# A nanobody against a Bombilactobacillus DUF1659 protein

The nanobody covers a largely hydrophobic patch on the DUF1659 domain-containing protein from Bombilactobacillus, formed by one face of a helix, neighboring strands and adjoining loops.

Target sequence: MQTKQNWLSTTVNYHFVQPGTGTTRQQRLANVIANPSDEQVLAVGNALANLGEATNLESAELTVRSTILAND

Starting nanobody: EVQLVESGGGVVQPGGSLRLSCAASGFTFSASVDYWYRQAAGIERELIATIFDDGIIFYVDSVKGRFTISRDNSENTMYLQMNSLRAEDTGLYYCARLDLARNFFTYWGQGTLVTVSS

Predicted complex (target, then binder):
Amino acid sequence: MQTKQNWLSTTVNYHFVQPGTGTTRQQRLANVIANPSDEQVLAVGNALANLGEATNLESAELTVRSTILAND
Amino acid sequence: EVQLVESGGGVVQPGGSLRLSCAASGFTFSASVDYWYRQAAGIERELIATIFDDGIIFYVDSVKGRFTISRDNSENTMYLQMNSLRAEDTGLYYCARLDLARNFFTYWGQGTLVTVSS
């Protein structure tokens, strides 16, 4: 029998790198749905990498908060 | 049904101004990232401005200082104020919205044409 976790929040933190300089930039998205697909996460990150300065998407970090209720 | 509808496009002389609107319908009030893209003939669609759910705004260099993105969440509408327009700004302008809280999906408008010519 598996216990159920109650999802609370998902945050995605994108890391971008400027190819010529190695300078990095981060962009956080809060209030994201539970369990976004890898494809969705990367597609959004790649679109955001094109803003302003030319950067490449280096990574996306997902932070998920959940609770496990004592009386589930 | 979720829809984005752009308006405010038209023909304008170089140096002129236009204000584009993007009305969203079918959305419940939720966190979003809002975008403006443009597409000149024969070229891929270019992201030109973004306003994030926390209000942080980014522009590409070619429009920085001339274009201003804004959003009115009470009217579920976003705007692009375009000043000092140039011939190279001619194109089809699209709004897009990433719905962070409902489905993490990007919705697109159909586009509004901006022509800058003398």

Residues are numbered sequentially along each chain, without an antibody numbering scheme. All structures and binding outcomes here are computed, and none has been checked by experiment.

## 1. Asp53Ser + Leu98Ile + Ala101His

In the binder's CDR3 loop, Leu98 rests against target Val44, and Ala101 grazes target Asn31 and Ile33. Asp53, in CDR2, also brushes Asn31. Predicted binding after these changes is weaker than for the starting design.

The mutant cannot be placed reliably on the target, so contacts cannot identify the responsible change. The starting design stays.

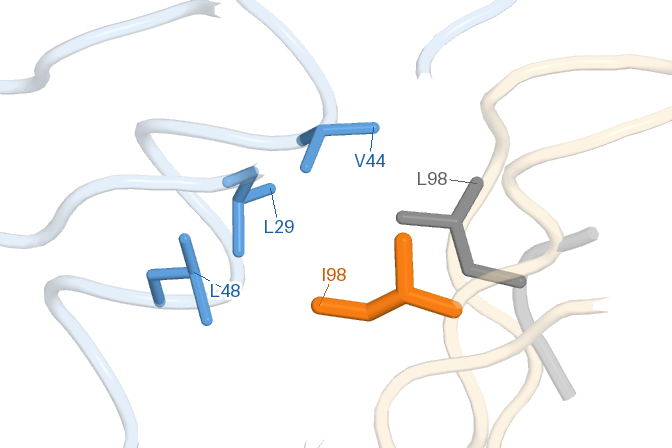
Leu98Ile, with the old side chain gray, the new one orange, and target Leu29, Val44 and Leu48 blue. In every panel, a dashed line is a polar contact in that particular model; the description keeps to bonds found in a majority of the models.

## 2. Val33Ile + Ile56Thr + Thr106Ile

Binder Val33, in CDR1, lightly touches target Leu29, while Ile56 in CDR2 and Thr106 in CDR3 have no steady contact. My read on the prediction is a probable gain in affinity.

Binder Ile106 now meets Ala47 on the target helix; the other two positions interact as before. The pose shifts: binder Tyr35 and Tyr37 replace Thr50 against target Leu51, Leu98 reaches target Leu29, and Phe52 draws back from target Gln27 and Leu29. Nonpolar cover for the helix plausibly helps, though no change is isolated. All three carry forward.

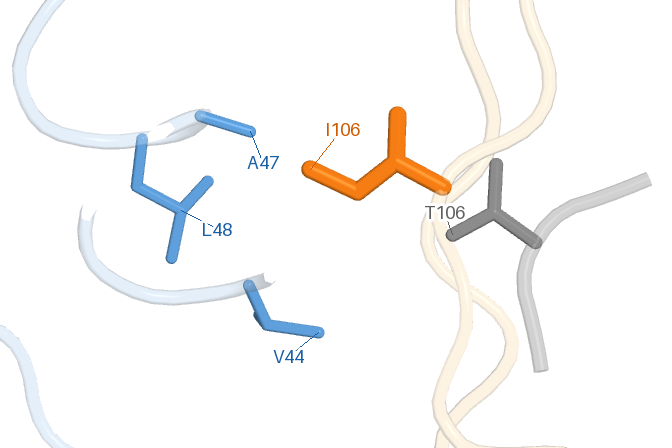
Thr106Ile beside target Val44, Ala47 and Leu48.

## 3. Thr28Ile + Phe52Val

Binder Thr28, in CDR1, has no steady contact, and Phe52, in CDR2, now only skims target Gln27. In this mutant, modeled recognition of the target is poorer than in the best design so far.

Val52 settles against Gln27, while Ile28 stays unengaged. The shifted binder gains contacts, including a hydrogen bond from its Asp54 to Gln27, but Tyr35 and Tyr37 leave target Leu51 and Asp53 loses its hydrogen bond to target Asn31. Those losses may outweigh the gains. Neither change is kept.

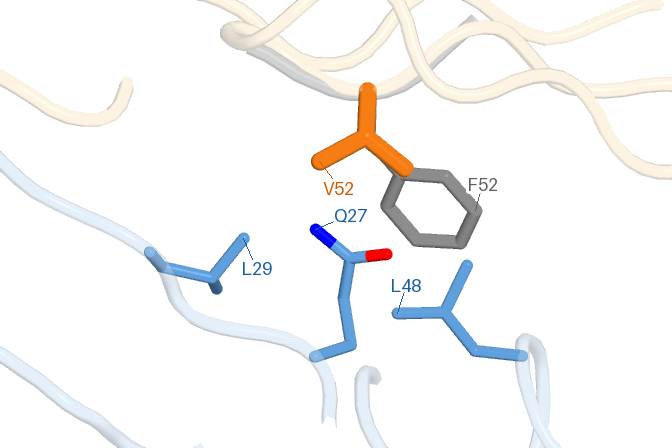
Phe52Val near target Gln27, Leu29 and Leu48, with the old binder laid onto the new pose.

## 4. Ala101Leu + Phe104Leu

Binder Ala101 borders target Asn31 and Ile33. Phe104, also in CDR3, nestles among target Val12, Leu29, Val32, Ile33, Pro36, Gln40, Val41 and Val44. This mutant is predicted to bind far more loosely than the best design so far.

No trustworthy pose emerges. Leucine may underfill a hollow suited to an aromatic ring, although Ala101Leu could also contribute. Both are dropped.

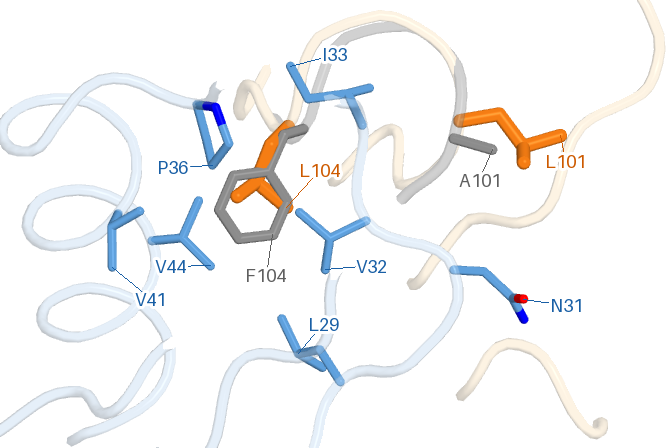
Phe104Leu and Ala101Leu with target Leu29, Asn31, Val32, Ile33, Pro36, Val41 and Val44.

## 5. Ala101Gly + Phe105Pro

Both CDR3 residues make only glancing contact, Ala101 with target Asn31 and Ile33, and Phe105 with target Val44. The pair seems to hurt predicted binding severely.

The binder's placement becomes uncertain. Glycine adds flexibility, while proline restricts the backbone and removes an amide hydrogen, so either might distort the loop around Phe104. Neither is retained.

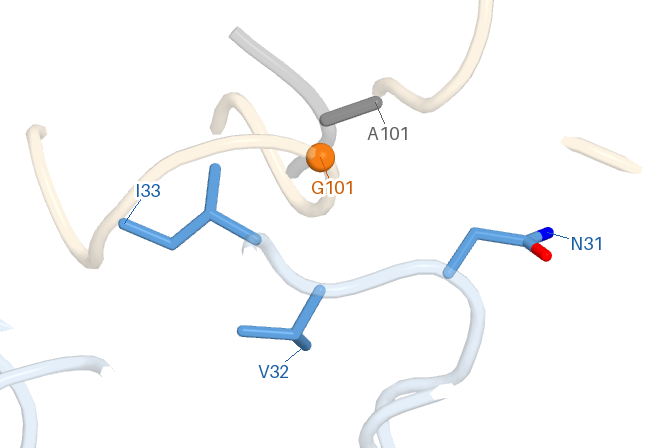
Ala101Gly near target Asn31, Val32 and Ile33, with the mutant laid onto the earlier design's pose.

## 6. Thr28Ile + Arg102Ile

Binder Thr28 lacks a steady partner, and Arg102, in CDR3, brushes target Ile33. Placed in the best design so far, these changes shift computed binding favorably.

Ile28 remains unengaged and Ile102 keeps the same light touch, so the contacts do not explain the gain. Both changes carry forward.

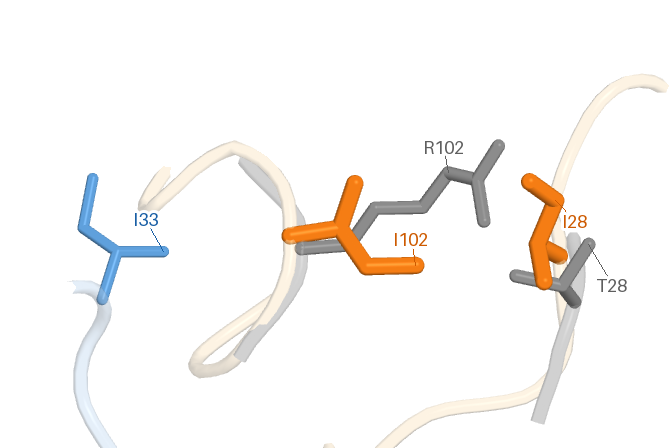
Arg102Ile and Thr28Ile, shown with target Ile33.

## 7. Tyr35Gly + Leu98Tyr + Ile102Phe

Binder Tyr35, in CDR1, lies against target Leu51; Leu98 bridges target Leu29, Val44 and Leu48; and Ile102 grazes target Ile33. Predicted binding after these changes is far weaker.

There is no dependable pose to inspect. Glycine removes the ring that covers Leu51, and tyrosine may crowd the nonpolar space at position 98, but the effects cannot be separated. All three are discarded.

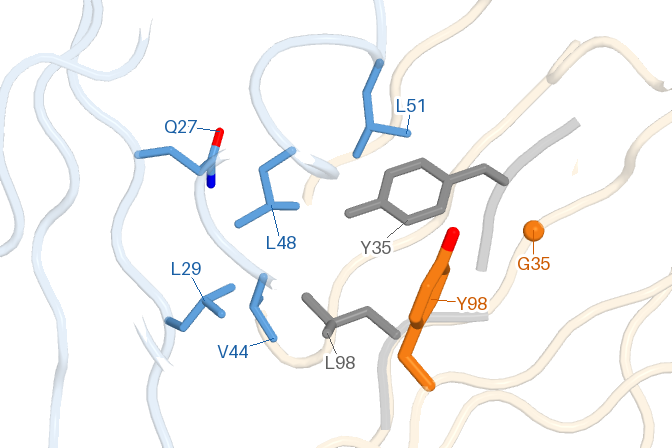
Leu98Tyr and Tyr35Gly with target Gln27, Leu29, Val44, Leu48 and Leu51.

## 8. Ile57Lys

Binder Ile57, in CDR2, makes no steady contact with the target. I read the prediction as a probable large loss in affinity.

The mutant has no convincing placement, and no direct contact accounts for this. Isoleucine may support the local shape of CDR2 in a way that charged lysine cannot. Ile57 stays.

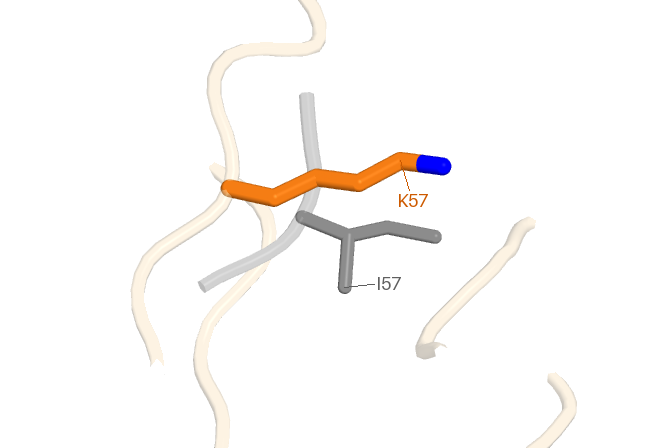
Ile57Lys, with no target residue close enough to draw.

## 9. Phe105Lys

Binder Phe105 only skims target Val44. In this mutant, modeled recognition of the target is improved over the best design so far.

Lys105 touches Val44 just as lightly. In the binder framework, Trp108 gains contact with target Ala47, while Arg45 loses a hydrogen bond to the backbone of target Asn50. A flexible, charged side chain may suit this peripheral position and let nearby residues settle against the helix. The change is kept.

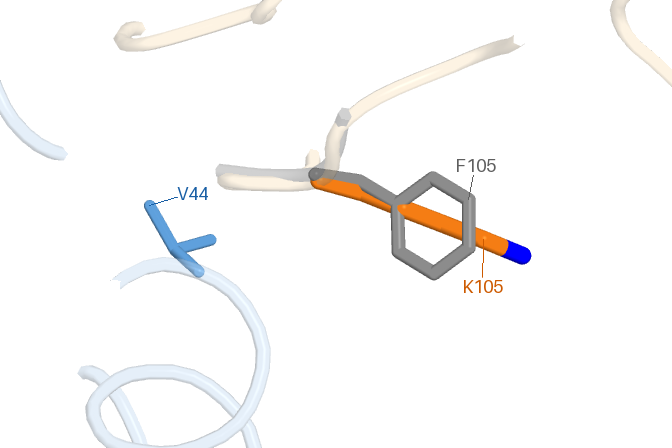
Phe105Lys beside target Val44.

## 10. Leu100Phe

Binder Leu100, in CDR3, presses against target Leu29 and forms a backbone-to-backbone hydrogen bond with target Ile33. The mutant is expected to bind far more loosely than the best design so far.

Phe100 keeps both interactions and adds target Ala30, Asn31 and Val32. However, binder Asp53 loses its hydrogen bond to Asn31, and Phe104 loses target Leu29. The larger ring appears to gain contacts at its neighbors' expense. Leu100 stays.

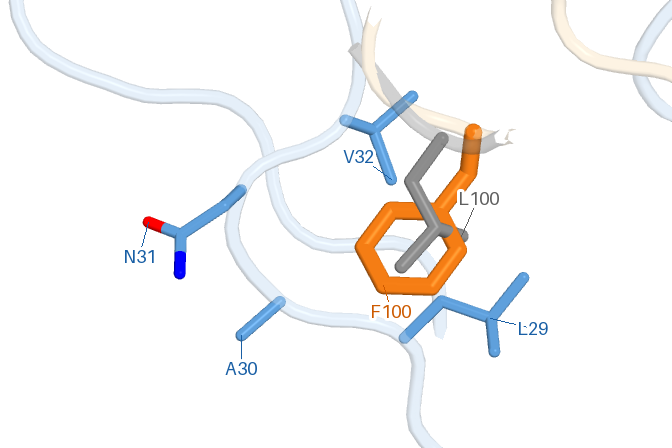
Leu100Phe with target Leu29, Ala30, Asn31 and Val32.

## 11. Leu100Ile + Ile106Phe

Binder Leu100 engages target Leu29 and the backbone of target Ile33, while Ile106 covers target Ala47. Together, these changes seem to hurt modeled binding greatly.

Ile100 meets target Val32 but loses both original interactions, perhaps because branching near the backbone fits poorly here. Phe106 keeps Ala47 and reaches target Leu51, yet binder Trp108 leaves Ala47. The bond from binder Asp53 to target Asn31 also disappears. Either change could be responsible, and neither is kept.

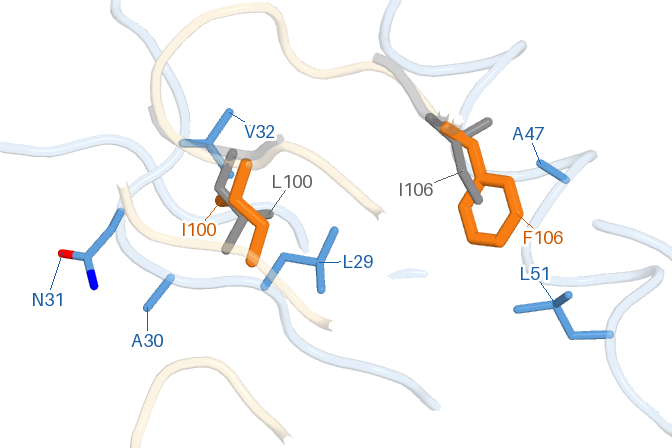
Leu100Ile and Ile106Phe with target Leu29, Ala30, Asn31, Val32, Ala47 and Leu51.

## 12. Phe104Gln

Binder Phe104 sits among target Leu29, Val32, Ile33, Pro36, Gln40, Val41 and Val44. Placed in the best design so far, Phe104Gln shifts predicted binding very unfavorably.

No reliable pose remains. This single change isolates position 104: a polar amide probably cannot replace an aromatic ring in such nonpolar surroundings. Phenylalanine is retained.

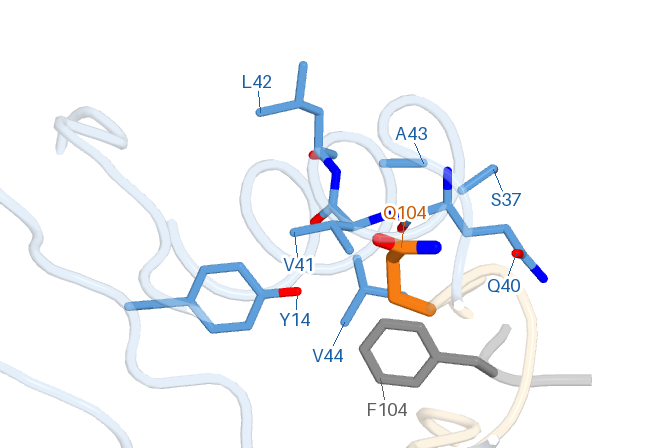
Phe104Gln near target Tyr14, Gln40, Val41 and Val44, with the mutant laid onto the earlier design's pose.

## 13. Leu100Arg

Binder Leu100 leans on target Leu29 while its backbone pairs with target Ile33. Computed binding after Leu100Arg is far weaker.

Arg100 preserves the backbone pairing, trades Leu29 for target Ala30, Asn31 and Val32, and hydrogen-bonds to the Ala30 backbone. As with Phe100, binder Asp53 loses its bond to Asn31 and binder Phe104 loses Leu29, suggesting that larger side chains disturb this junction. The change is dropped.

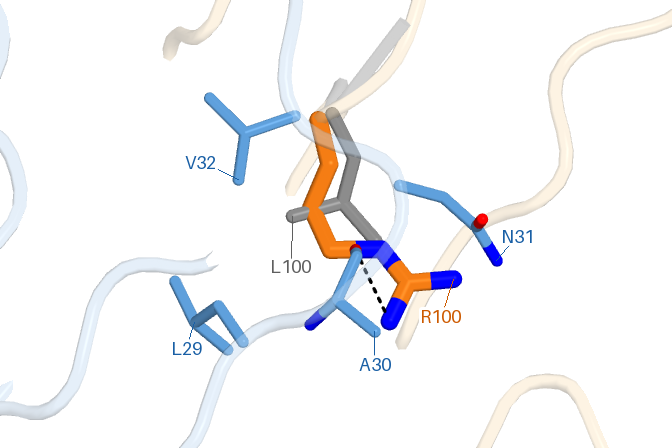
Leu100Arg with target Leu29, Ala30, Asn31 and Val32.

## 14. Lys105Pro + Ile106Glu

Binder Lys105 brushes target Val44, and Ile106 rests on target Ala47. My read on the modeling is a probable steep drop in affinity.

The complex is too uncertain to assign contacts. Glutamate would bring charge against a nonpolar helix face, and proline, also present in mutant 5, may distort CDR3. Neither is tested alone, and neither carries forward.

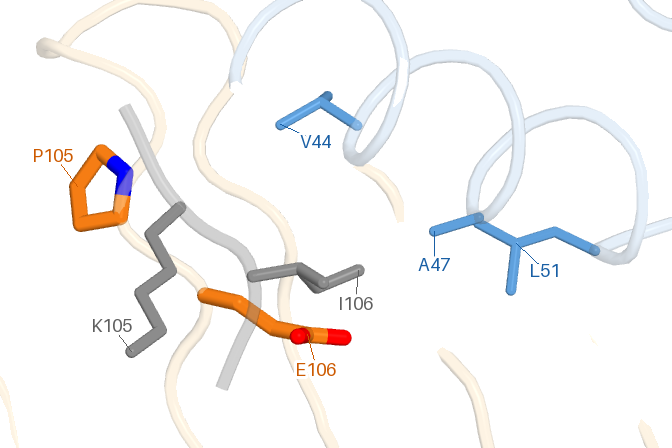
Ile106Glu and Lys105Pro with target Val44, Ala47 and Leu51.

## 15. Ile28Thr + Phe52Leu + Ile57Lys

Binder Ile28 and Ile57 have no steady target partners, and Phe52 grazes target Gln27. In this mutant, predicted recognition is far poorer than in the best design so far.

Leu52 contacts target Gln27 and Leu48, while Thr28 and Lys57 stay unengaged. The pose shifts: binder Thr50 and Phe58 replace Tyr35 and Tyr37 at target Leu51, and binder Ile33 replaces Leu98 at target Leu29. Ile57Lys, damaging alone, could explain much of the loss. None is kept.

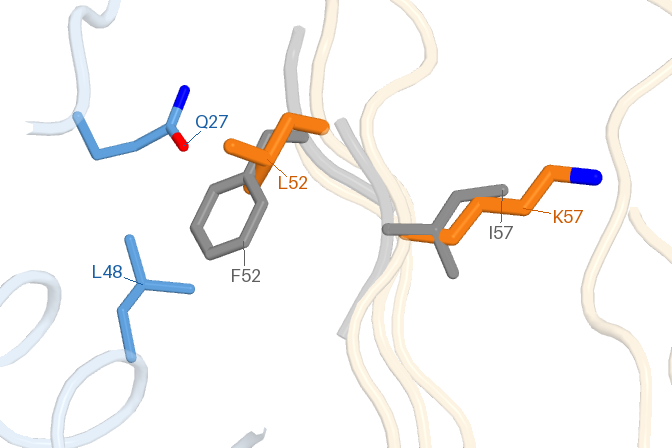
Phe52Leu and Ile57Lys with target Gln27 and Leu48, the old binder laid onto the new pose.

## 16. Leu98Thr + Ile102Arg + Lys105His

Binder Leu98 spans target Leu29, Val44 and Leu48, while Ile102 and Lys105 lightly touch target Ile33 and Val44, respectively. The prediction is a much looser binder than the best design so far.

Thr98 only grazes Val44, Arg102 still skims target Ile33, and His105 has no steady contact. In the shifted pose, binder Ile33 and Phe52 gain contacts, but Tyr35 and Tyr37 leave target Leu51 and Leu100 leaves target Leu29. A smaller, polar residue at 98 is a plausible cause, though not isolated. All three are discarded.

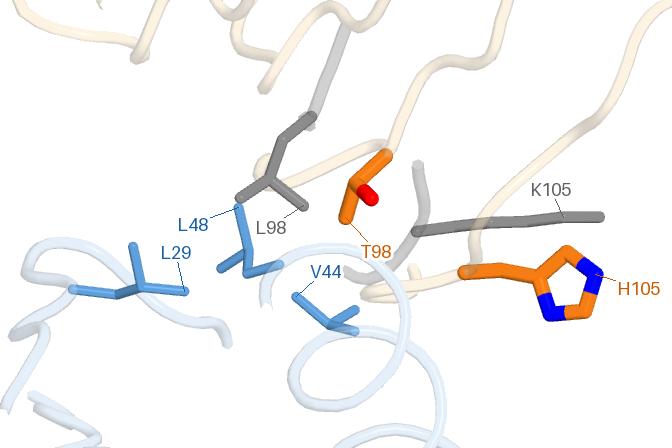
Leu98Thr and Lys105His with target Leu29, Val44 and Leu48.

## The resulting design

The best design overall is mutant 9, carrying Thr28Ile + Val33Ile + Ile56Thr + Arg102Ile + Phe105Lys + Thr106Ile. Its predicted binding is far better than the start's, with moderate confidence in the modeled interface.

Final sequence: EVQLVESGGGVVQPGGSLRLSCAASGFIFSASIDYWYRQAAGIERELIATIFDDGTIFYVDSVKGRFTISRDNSENTMYLQMNSLRAEDTGLYYCARLDLAINFKIYWGQGTLVTVSS

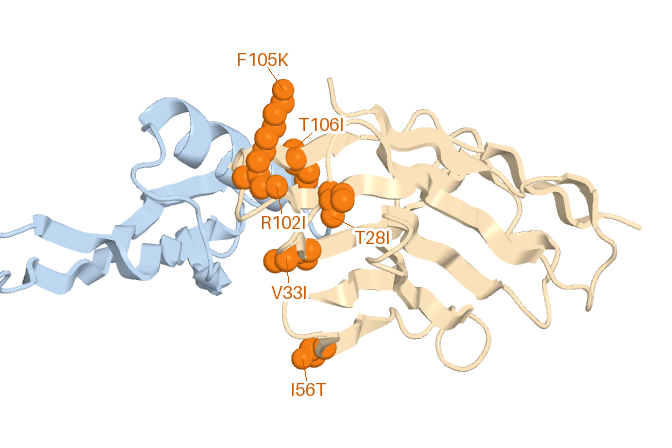
The whole final complex, with the target pale blue, the binder pale orange, and side chains that differ from the start as orange spheres.

## What this target wants

The predictions favor a hydrophobic CDR3 centered on aromatic Phe104, between the target's helix and neighboring loop. They favor leucine at binder position 98, bridging target Leu29, Val44 and Leu48, and at 100, touching Leu29 while pairing with the backbone of target Ile33. Binder Ile106 and Trp108 give target Ala47 nonpolar cover, and binder Tyr35, Tyr37, Leu47 and Trp108 surround target Leu51. Hydrogen bonds link binder Asp53 to target Asn31 and the backbone of binder Asn103 to target Gln40. At peripheral position 105, lysine is preferred to phenylalanine.

The predictions disfavor glutamine at binder position 104, bulkier residues at 100 even when they add contacts, and lysine at 57 despite its lack of target contact. Less certainly, because these changes come in combinations, they also argue against shrinking Phe52 or Phe104, replacing Leu98, and placing proline at 105 or negative charge at 106.